Side-chain recognition of DNA-3-methyladenine glycosylase II by a minibinder

The target was DNA-3-methyladenine glycosylase II from Actinomycetota: MRREHTVDLDVRGPWSLATSRRFWEGFAPAALPEQADDGHLRTVFRVEGDWTRAEADVTQETETTRVVVRGDGDLDAAAEQVARFLALDLDATTWPDVGRRDPVVGDVQERLPGLRPCGFHSPYEAAAWAVLSQRVAVPQAARMRAGLVERHGDDGAFPAPARLRELAPGLDLPGRKAEYLGAVADAALAGRLDTLALRALDPDEARREVAEIHGLGPFAADLVVLRGANVPDAVPTSERRLRAIVAERYPGRDLDEVAGSWRPWRTWGSFHLRAAFTASLEARTA

The starting design was a 64-residue minibinder: MKIKDLPIDVAYSIVDFYIENYEKYKGDKEFKKLVKSIIIYIDENTEGLDEELYELLEKFKKEE

Folding the sequences together gives this model.
């Protein structure tokens, strides 16, 4: 029987699981098998530190967010990781101030109340996705990841770094992805992909350090730091889609100028614009 | 075959070919236009552009 740990979080600032869950479930690398339509967010992941498998079941009722984690490892760490993954460990009471300073963001806040950035449970899992997604269509990358989980994972969890390192020389993947996954595993084991370590650095320094990992570049560093470590105040450097949104919605101004007004929530500003306007852009190109 | 039907690996091969043969094709306005369209297609059908393709796309915009 697997051990279980329950935490009730007192989340500071705007937060909606229902709104945030919609965005996470539509994100290809986090796309899970069919979920029950019961308001739960259910996920399986690797716990940073001991790399054991954990499951999480997250619910929100009125003013309480409940996180239930199950696994054989450090369940306190697992629960804290889920909180970081959903940005629930941050005091976001000043996030509405950004919308008052920037009416475009303010409109998005009204349309998507309580949305918080999420994406990957760890920089390790984000780095693995960055490698798998190189030079292939998103659905192909998702199939490769699903294949690794099925053949070499642990009941839905991605392989732990030690296991991935062992597997990497024998993996049949396009290009140099197998070699690069081995480098990601080594980096995780060396502590170069730890969330708290990356958050302790200036975001530009964190991205430079991630980009030094063999097989990762500036695009991967953005993903790992901003979506893997969920750093709240940095601007994506290689995001053409975000720049297109800004060009349309802020005529005559560029991303760096506009994002200055989002401090200390620049990642959140970027995330909200992408969430609100990506579907509109896709509909118009059909 | 339209660009929308192009396999991603073929799209990258065409862009790689242009880059590798830049001196030969830098004045070919029609090939440049095609490569620009393919880079946008890559961006729309992958996680996004790597730094090289992003910078190349920005270079094309400035040259217009």
């Amino acid at each position: 029987m697997r051990r279980e740990h329950t935490v009730d979080l007192d989340v500071r600032g705007p937060w909606s699981l229902a709104t945030s869950r919609r965005f996470w479930e539509g994100f290809a690398p986090a796309a899970l098998p069919e979920q029950a339509d019961d308001g739960h967010l259910r996920t399986v992941f690797r716990v940073e530190g001991d790399w054991t498998r954990a499951e999480a079941d997250v619910t929100q009722e009125t003013e309480t967010t409940r996180v239930v984690v199950r696994g054989d490892g450090d369940l306190d760490a697992a629960a804290e990781q889920v909180a970081r993954f959903l940005a629930l460990d941050l005091d976001a009471t000043t996030w509405p101030d950004v919308g008052r300073r920037d009416p475009v963001v303010g409109d998005v806040q009204e349309r998507l109340p309580g949305l918080r950035p999420c994406g990957f449970h760890s920089p390790y899992e984000a780095a693995a996705w960055a490698v798998l997604s190189q030079r292939v269509a998103v659905p192909q990358a998702a199939r490769m990841r699903a294949g690794l989980v099925e053949r070499h994972g642990d009941d839905g969890a991605f392989p732990a770094p030690a296991r991935l390192r062992e597997l990497a020389p024998g993996l049949d993947l396009p290009g140099r992805k197998a070699e690069y996954l081995g480098a990601v595993a080594d980096a995780a084991l060396a502590g170069r992909l730890d969330t708290l370590a990356l958050r302790a650095l200036d975001p530009d320094e964190a991205r430079r350090e991630v980009a030094e990992i063999h097989g990762l570049g500036p695009f991967a560093a953005d993903l790992v730091v901003l979506r893997g470590a969920n750093v709240p105040d940095a601007v994506p450097t290689s995001e053409r889609r975000l720049r297109a949104i800004v060009a349309e919605r802020y005529p005559g101004r560029d991303l760096d100028e506009v994002a200055g007004s989002w401090r200390p929530w620049r990642t959140w500003g970027s995330f909200h614009l992408r969430a609100a306007f990506t579907a509109s852009l896709e509909a118009r190109t059909a | 075959m339209k660009i929308k039907d192009l396999p991603i690996d073929v799209a990258y091969s065409i862009v790689d070919f242009y880059i590798e043969n830049y001196e030969k094709y830098k004045g070919d306005k029609e090939f440049k236009k095609l490569v620009k369209s393919i880079i946008i297609y890559i961006d729309e059908n992958t996680e996004g552009l790597d730094e090289e393709l992003y910078e190349l796309l920005e270079k094309f915009k400035k040259e217009e």

All structures and binding outcomes described here were predicted by computation, and none was measured.

The first round changed the binder's Glu44 to Ser and Tyr54 to His, and the predicted call was no real difference. Position 44, in helix 2, only grazed the target with either side chain. In helix 3, Tyr54 had hydrogen-bonded to target Arg243, whereas the shorter histidine merely brushed target Arg240. That bond appeared dispensable, and the starting design remained the current lead.

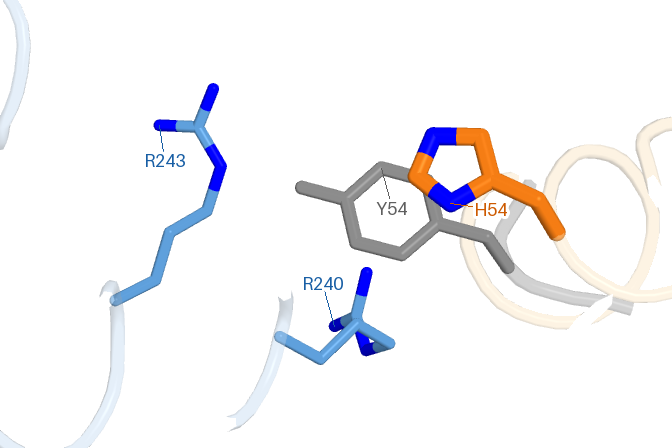
Tyr54 to His beside target Arg240 and Arg243, with the old side chain in gray, the new one in orange and target residues in blue. Throughout, dashed lines are the polar contacts of just the one model drawn; the text goes by what most predictions agree on, which may be fewer bonds.

Swapped into the current lead, Ile8 to Phe and Leu57 to Pro left predicted binding about the same. In helix 1, Phe8 lay against target Val136 and Ala137, as isoleucine had. Proline gave up a faint contact between helix 3 and target Arg240, while binder Tyr54 gained a hydrogen bond to the backbone of target Thr237. Neither change was kept.

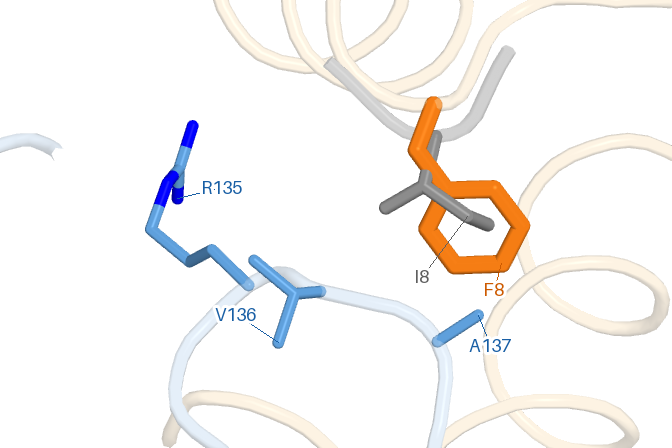
Ile8 to Phe beside target Arg135, Val136 and Ala137.

The predicted interaction with the target suffered in the variant carrying Ile8 to Met and Asn45 to Asp. In the current lead, Ile8 rested on target Val136 and Ala137, and Asn45 in helix 2 shared a backbone hydrogen bond with target Val138. The variant could not be placed reliably on the target, so no new contacts were available to explain the loss.

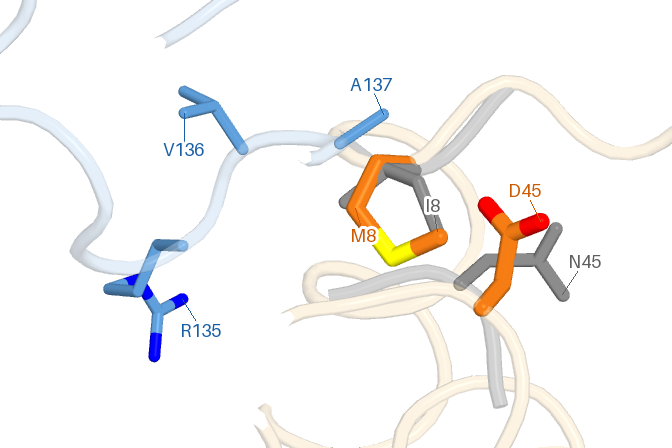
Asn45 to Asp and Ile8 to Met, overlaid on the earlier design's pose, near target Arg135, Val136 and Ala137.

In the fourth round, the model suggested that Tyr12 to Phe enhanced recognition of the target. Either ring, projecting from helix 1, packed against target Arg135, and the backbone of binder Glu47 now gained a hydrogen bond to target Arg241. The change removed only a hydroxyl, which suggested that the ring supplied the useful contact and the polar tip was a burden. Phe12 was carried forward.

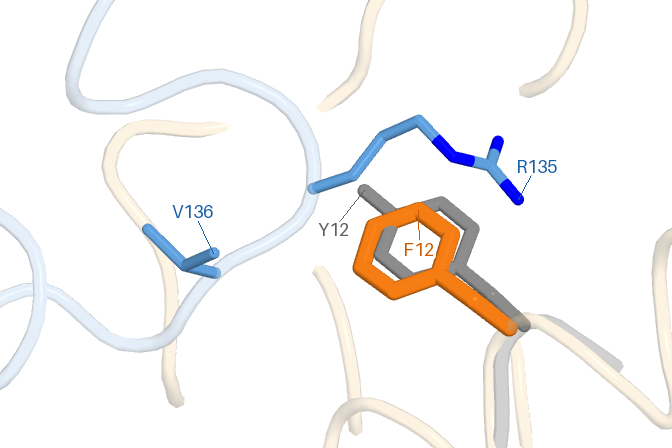
Tyr12 to Phe beside target Arg135 and Val136.

With Phe12 to Tyr and Gly48 to His in place, the target was predicted to be engaged about as well as by the current lead. Tyrosine still lay against target Arg135. In the binder's loop, histidine packed against target Phe219, which glycine had scarcely reached. Binder Asp50 gained a salt bridge to target Arg135, while binder Asp43 lost its packing against target Arg240. The histidine may have offset the return of the hydroxyl, but the pair was not adopted.

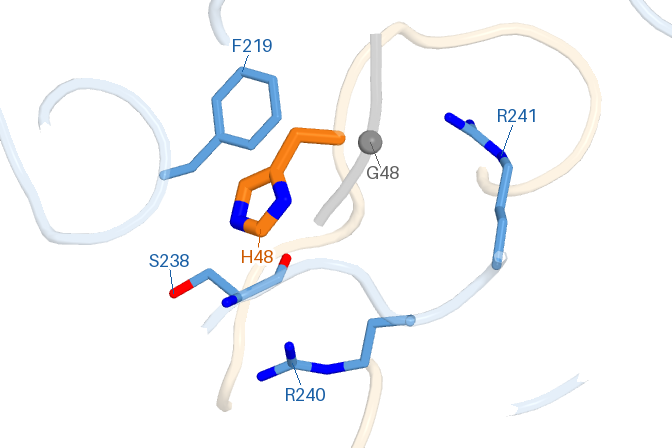
Gly48 to His beside target Phe219, Ser238, Arg240 and Arg241.

Modeling suggested that, upon changing Asp16 to Thr and Glu51 to Gly, the binder lost affinity. Asp16 in helix 1 had formed a salt bridge with target Arg135, and Glu51 in helix 3 had lightly touched target Pro218 and Phe219. No dependable bound arrangement emerged. Threonine lacks the charge for that bridge and glycine tends to loosen helices, so either change could have been responsible.

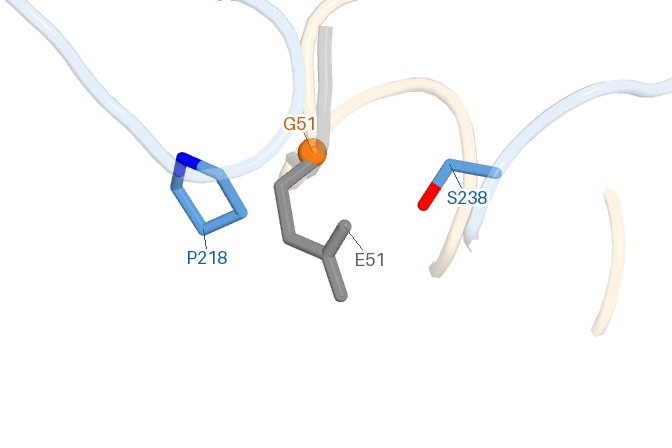
Glu51 to Gly, overlaid on the earlier design's pose, near target Pro218 and Ser238.

The seventh round changed Phe12 to Met and Glu51 to Asp, and the predicted call was far worse. The variant's position on the target was uncertain. Methionine removed the flat ring that had rested against target Arg135, while aspartate shortened a side chain near target Pro218 and Phe219 and is less suited to a helix. Both were plausible costs, and the round did not separate them.

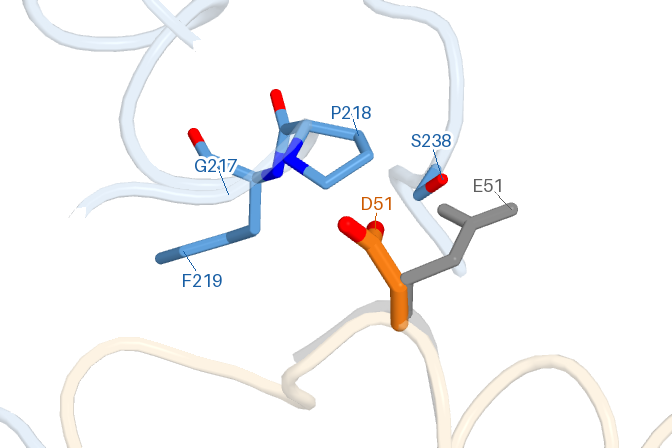
Glu51 to Asp, overlaid on the earlier design's pose, near target Gly217, Pro218, Phe219 and Ser238.

Introduced into the current lead, Asn45 to Gln and Tyr54 to Phe greatly boosted predicted binding. Gln45 preserved the backbone hydrogen bond with target Val138. Phe54 exchanged tyrosine's hydrogen bond to target Arg243 for packing against that residue and target Ser238. Binder Leu49 settled onto target Arg240, while binder Ile8 eased away from target Val136 and Ala137, and binder Glu47 lost its packing against target Trp129. A plain ring may again have suited an arginine better than a phenol did, although the gain belonged to the pair. Both changes were carried forward.

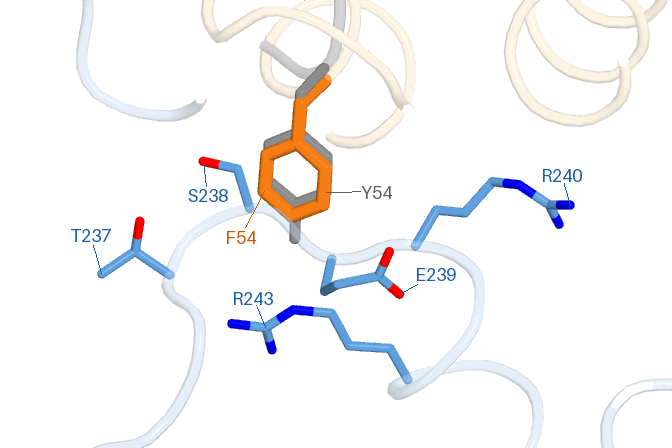
Tyr54 to Phe beside target Thr237, Ser238, Glu239, Arg240 and Arg243.

The modeled interaction suffered when Asp43 to Asn was combined with Phe54 to Leu. Asp43, in helix 2, had formed salt bridges with target Arg240 and Arg241, which the neutral amide only skimmed. Leu54 lay against target Phe219 instead of Ser238 and Arg243, and binder Leu49 and Leu57 came away from target Arg240. New contacts from binder Glu47 to target Val138 and from binder Asp50 to target Arg135 apparently did not compensate.

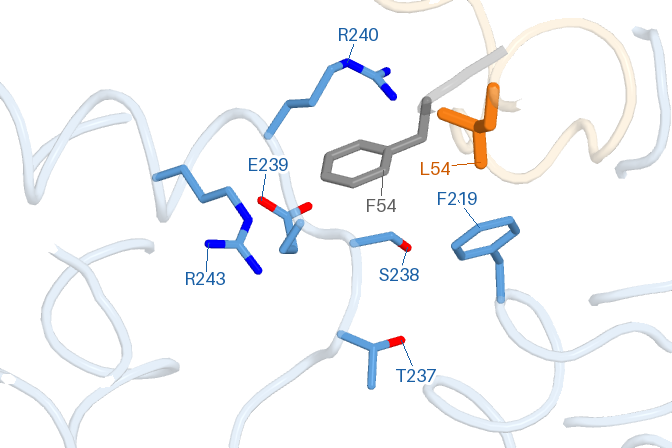
Phe54 to Leu among target residues including Phe219, Ser238, Arg240 and Arg243.

In the tenth round, the model suggested that Asp43 to Glu severely hindered recognition. Glutamate kept the salt bridge to target Arg240 but held target Arg241 only through a backbone hydrogen bond. Binder Leu49 and Phe54 lost their packing, and binder Lys61 came close to the like charge of target Arg240, although binder Ile8 and Glu47 regained packing against target Ala137 and Trp129, respectively. With the charge unchanged, the extra methylene seemed enough to shift the fit of the surrounding interface.

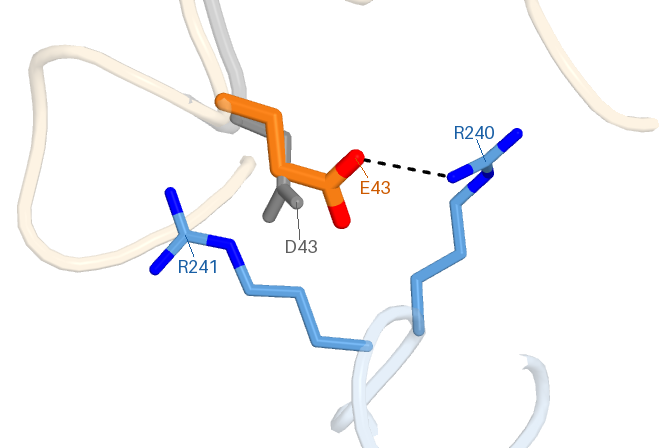
Asp43 to Glu beside target Arg240 and Arg241.

With Phe12 to Lys and Phe54 to Leu in place, predicted engagement was far worse than with the current lead. The rings that had met target Arg135, Ser238 and Arg243 were gone, and the model found no convincing placement. Lysine would bring a positive charge toward target Arg135, and leucine lacks a broad aromatic face, so both may have contributed.

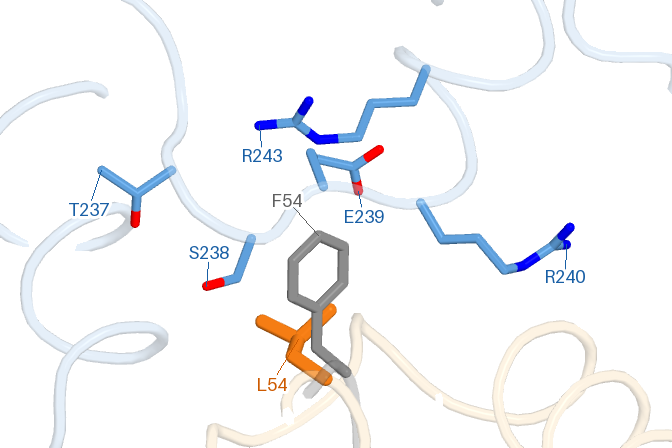
Phe54 to Leu, overlaid on the earlier design's pose, near target Thr237, Ser238, Glu239, Arg240 and Arg243.

Modeling suggested that, upon changing Ile8 to Leu and Phe54 to Tyr, the binder lost a great deal of affinity. Leu8 packed against target Val136 and Ala137, which isoleucine by then only brushed. Tyr54 kept the ring's contacts and added a hydrogen bond to target Arg243, while binder Glu47 lost its hydrogen bond to target Trp129. That loss may have mattered, but the contacts at the changed positions did not explain so large a decline.

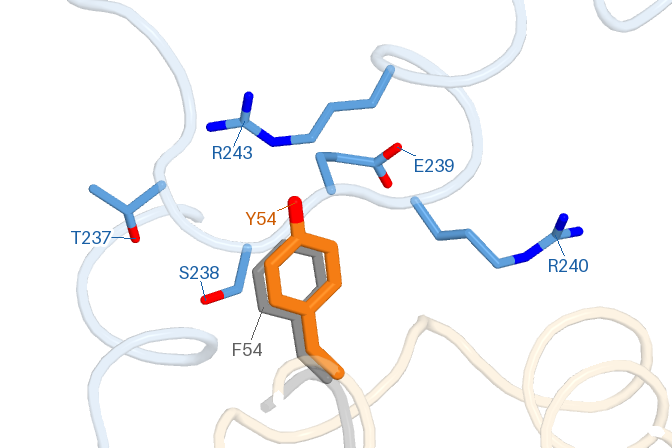
Phe54 to Tyr beside target Thr237, Ser238, Glu239, Arg240 and Arg243.

The thirteenth round changed Asp43 to Pro, and the predicted call was far worse. No reliable complex was obtained. Proline removed the carboxylate that had paired with target Arg240 and Arg241 and, having no backbone amide hydrogen, may also have distorted helix 2.

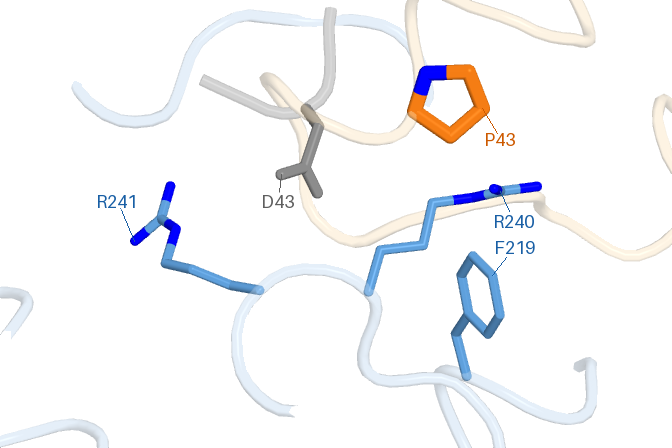
Asp43 to Pro beside target Phe219, Arg240 and Arg241.

Substituted into the current lead, Ile40 to Pro and Asp43 to Asn impaired predicted binding. In helix 2, position 40 lost its light touch on target Arg240. Asn43 packed against that arginine and made a backbone hydrogen bond to target Arg241, but the salt bridges were gone. Binder Phe54 also left target Arg243, although binder Ile8 and Glu47 gained packing elsewhere. The missing charge was a likely cause, possibly compounded by proline in the helix.

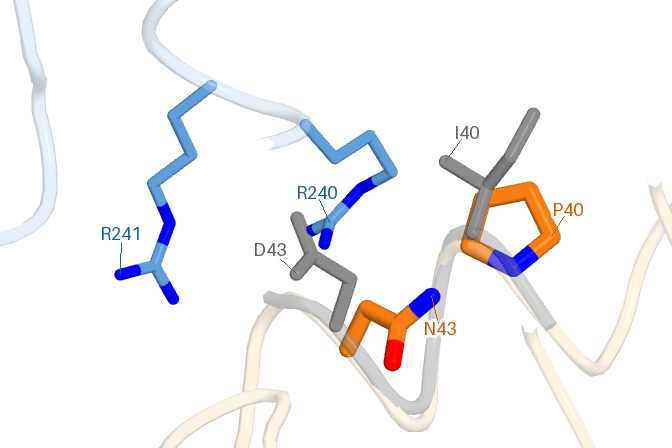
Asp43 to Asn and Ile40 to Pro beside target Arg240 and Arg241.

The computed interaction between the target and the Gln45 to Val variant suffered greatly. Valine retained the backbone hydrogen bond with target Val138 and added packing against target Ala137, but the neighboring binder loop changed partners. Its Glu47 lost the hydrogen bond to target Trp129 and moved from target Phe219 to Val138, while its Leu49 moved from target Arg240 to Phe219. Branching close to the backbone may have disturbed the end of helix 2, and the loop with it.

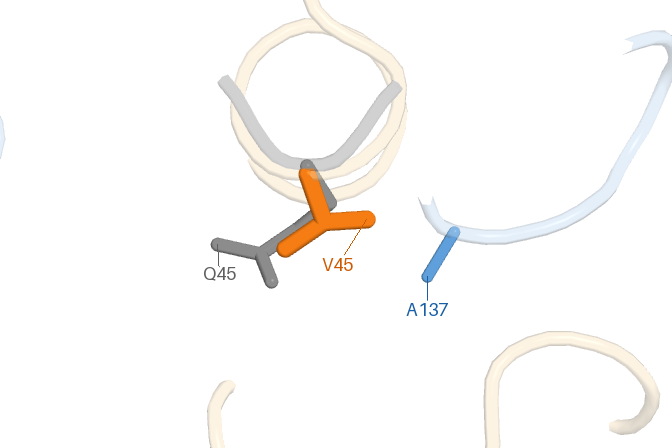
Gln45 to Val beside target Ala137.

The model suggested that Glu52 to Asp together with Leu57 to Tyr enhanced recognition. Both positions lay in helix 3, where residue 52 made no lasting target contact in either form. Tyr57 packed against target Arg240, as leucine had, and binder Asp50 gained a salt bridge to target Arg135. An aromatic face may suit arginine's flat, charged group better than leucine does, but an indirect effect of Asp52 could not be excluded. Both changes were kept.

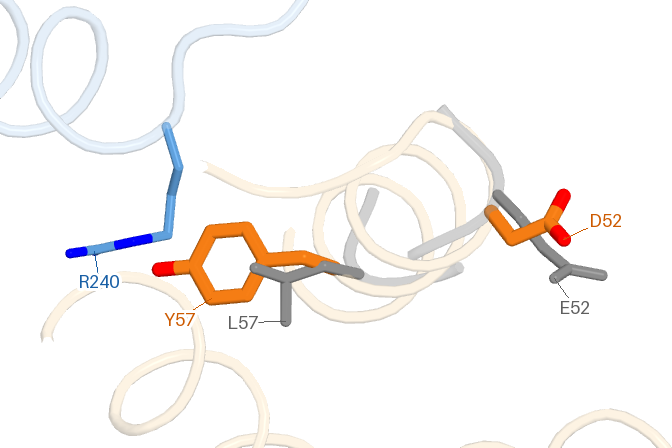
Leu57 to Tyr and Glu52 to Asp, shown with target Arg240.

This variant was the best overall and was predicted to bind far better than the starting design. It carried Tyr12 to Phe, Asn45 to Gln, Glu52 to Asp, Tyr54 to Phe and Leu57 to Tyr.

Its sequence was: MKIKDLPIDVAFSIVDFYIENYEKYKGDKEFKKLVKSIIIYIDEQTEGLDEDLFELYEKFKKEE

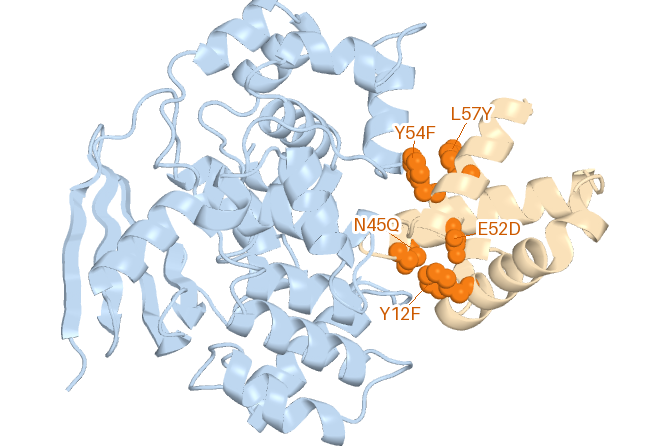
The whole final complex, with the target in pale blue, the binder in pale orange and side chains that differ from the start as orange spheres.

The predictions favored a binder that met this target's arginines with both carboxylates and aromatic rings. Target Arg135 was held by binder Phe12, Asp16 and Asp50. Target Arg240 and Arg241 paired with binder Asp43, where short reach appeared to matter as well as charge, and binder Ile40, Leu49 and Tyr57 packed around target Arg240. Binder Phe54 covered target Ser238 and Arg243. Binder Gln45 bonded backbone to backbone with target Val138, binder Glu47 reached target Trp129 and Phe219, and binder Glu51 rested on target Pro218.

The predictions preferred phenylalanine to tyrosine at binder position 12 and disfavored glutamate or proline at 43 and valine at 45. Less directly, since the evidence came from paired changes, they argued against neutralizing Asp16 or Asp43, shortening Glu51, or giving up the rings at 12 and 54. They favored preserving this network as a whole over adding a local contact at its expense.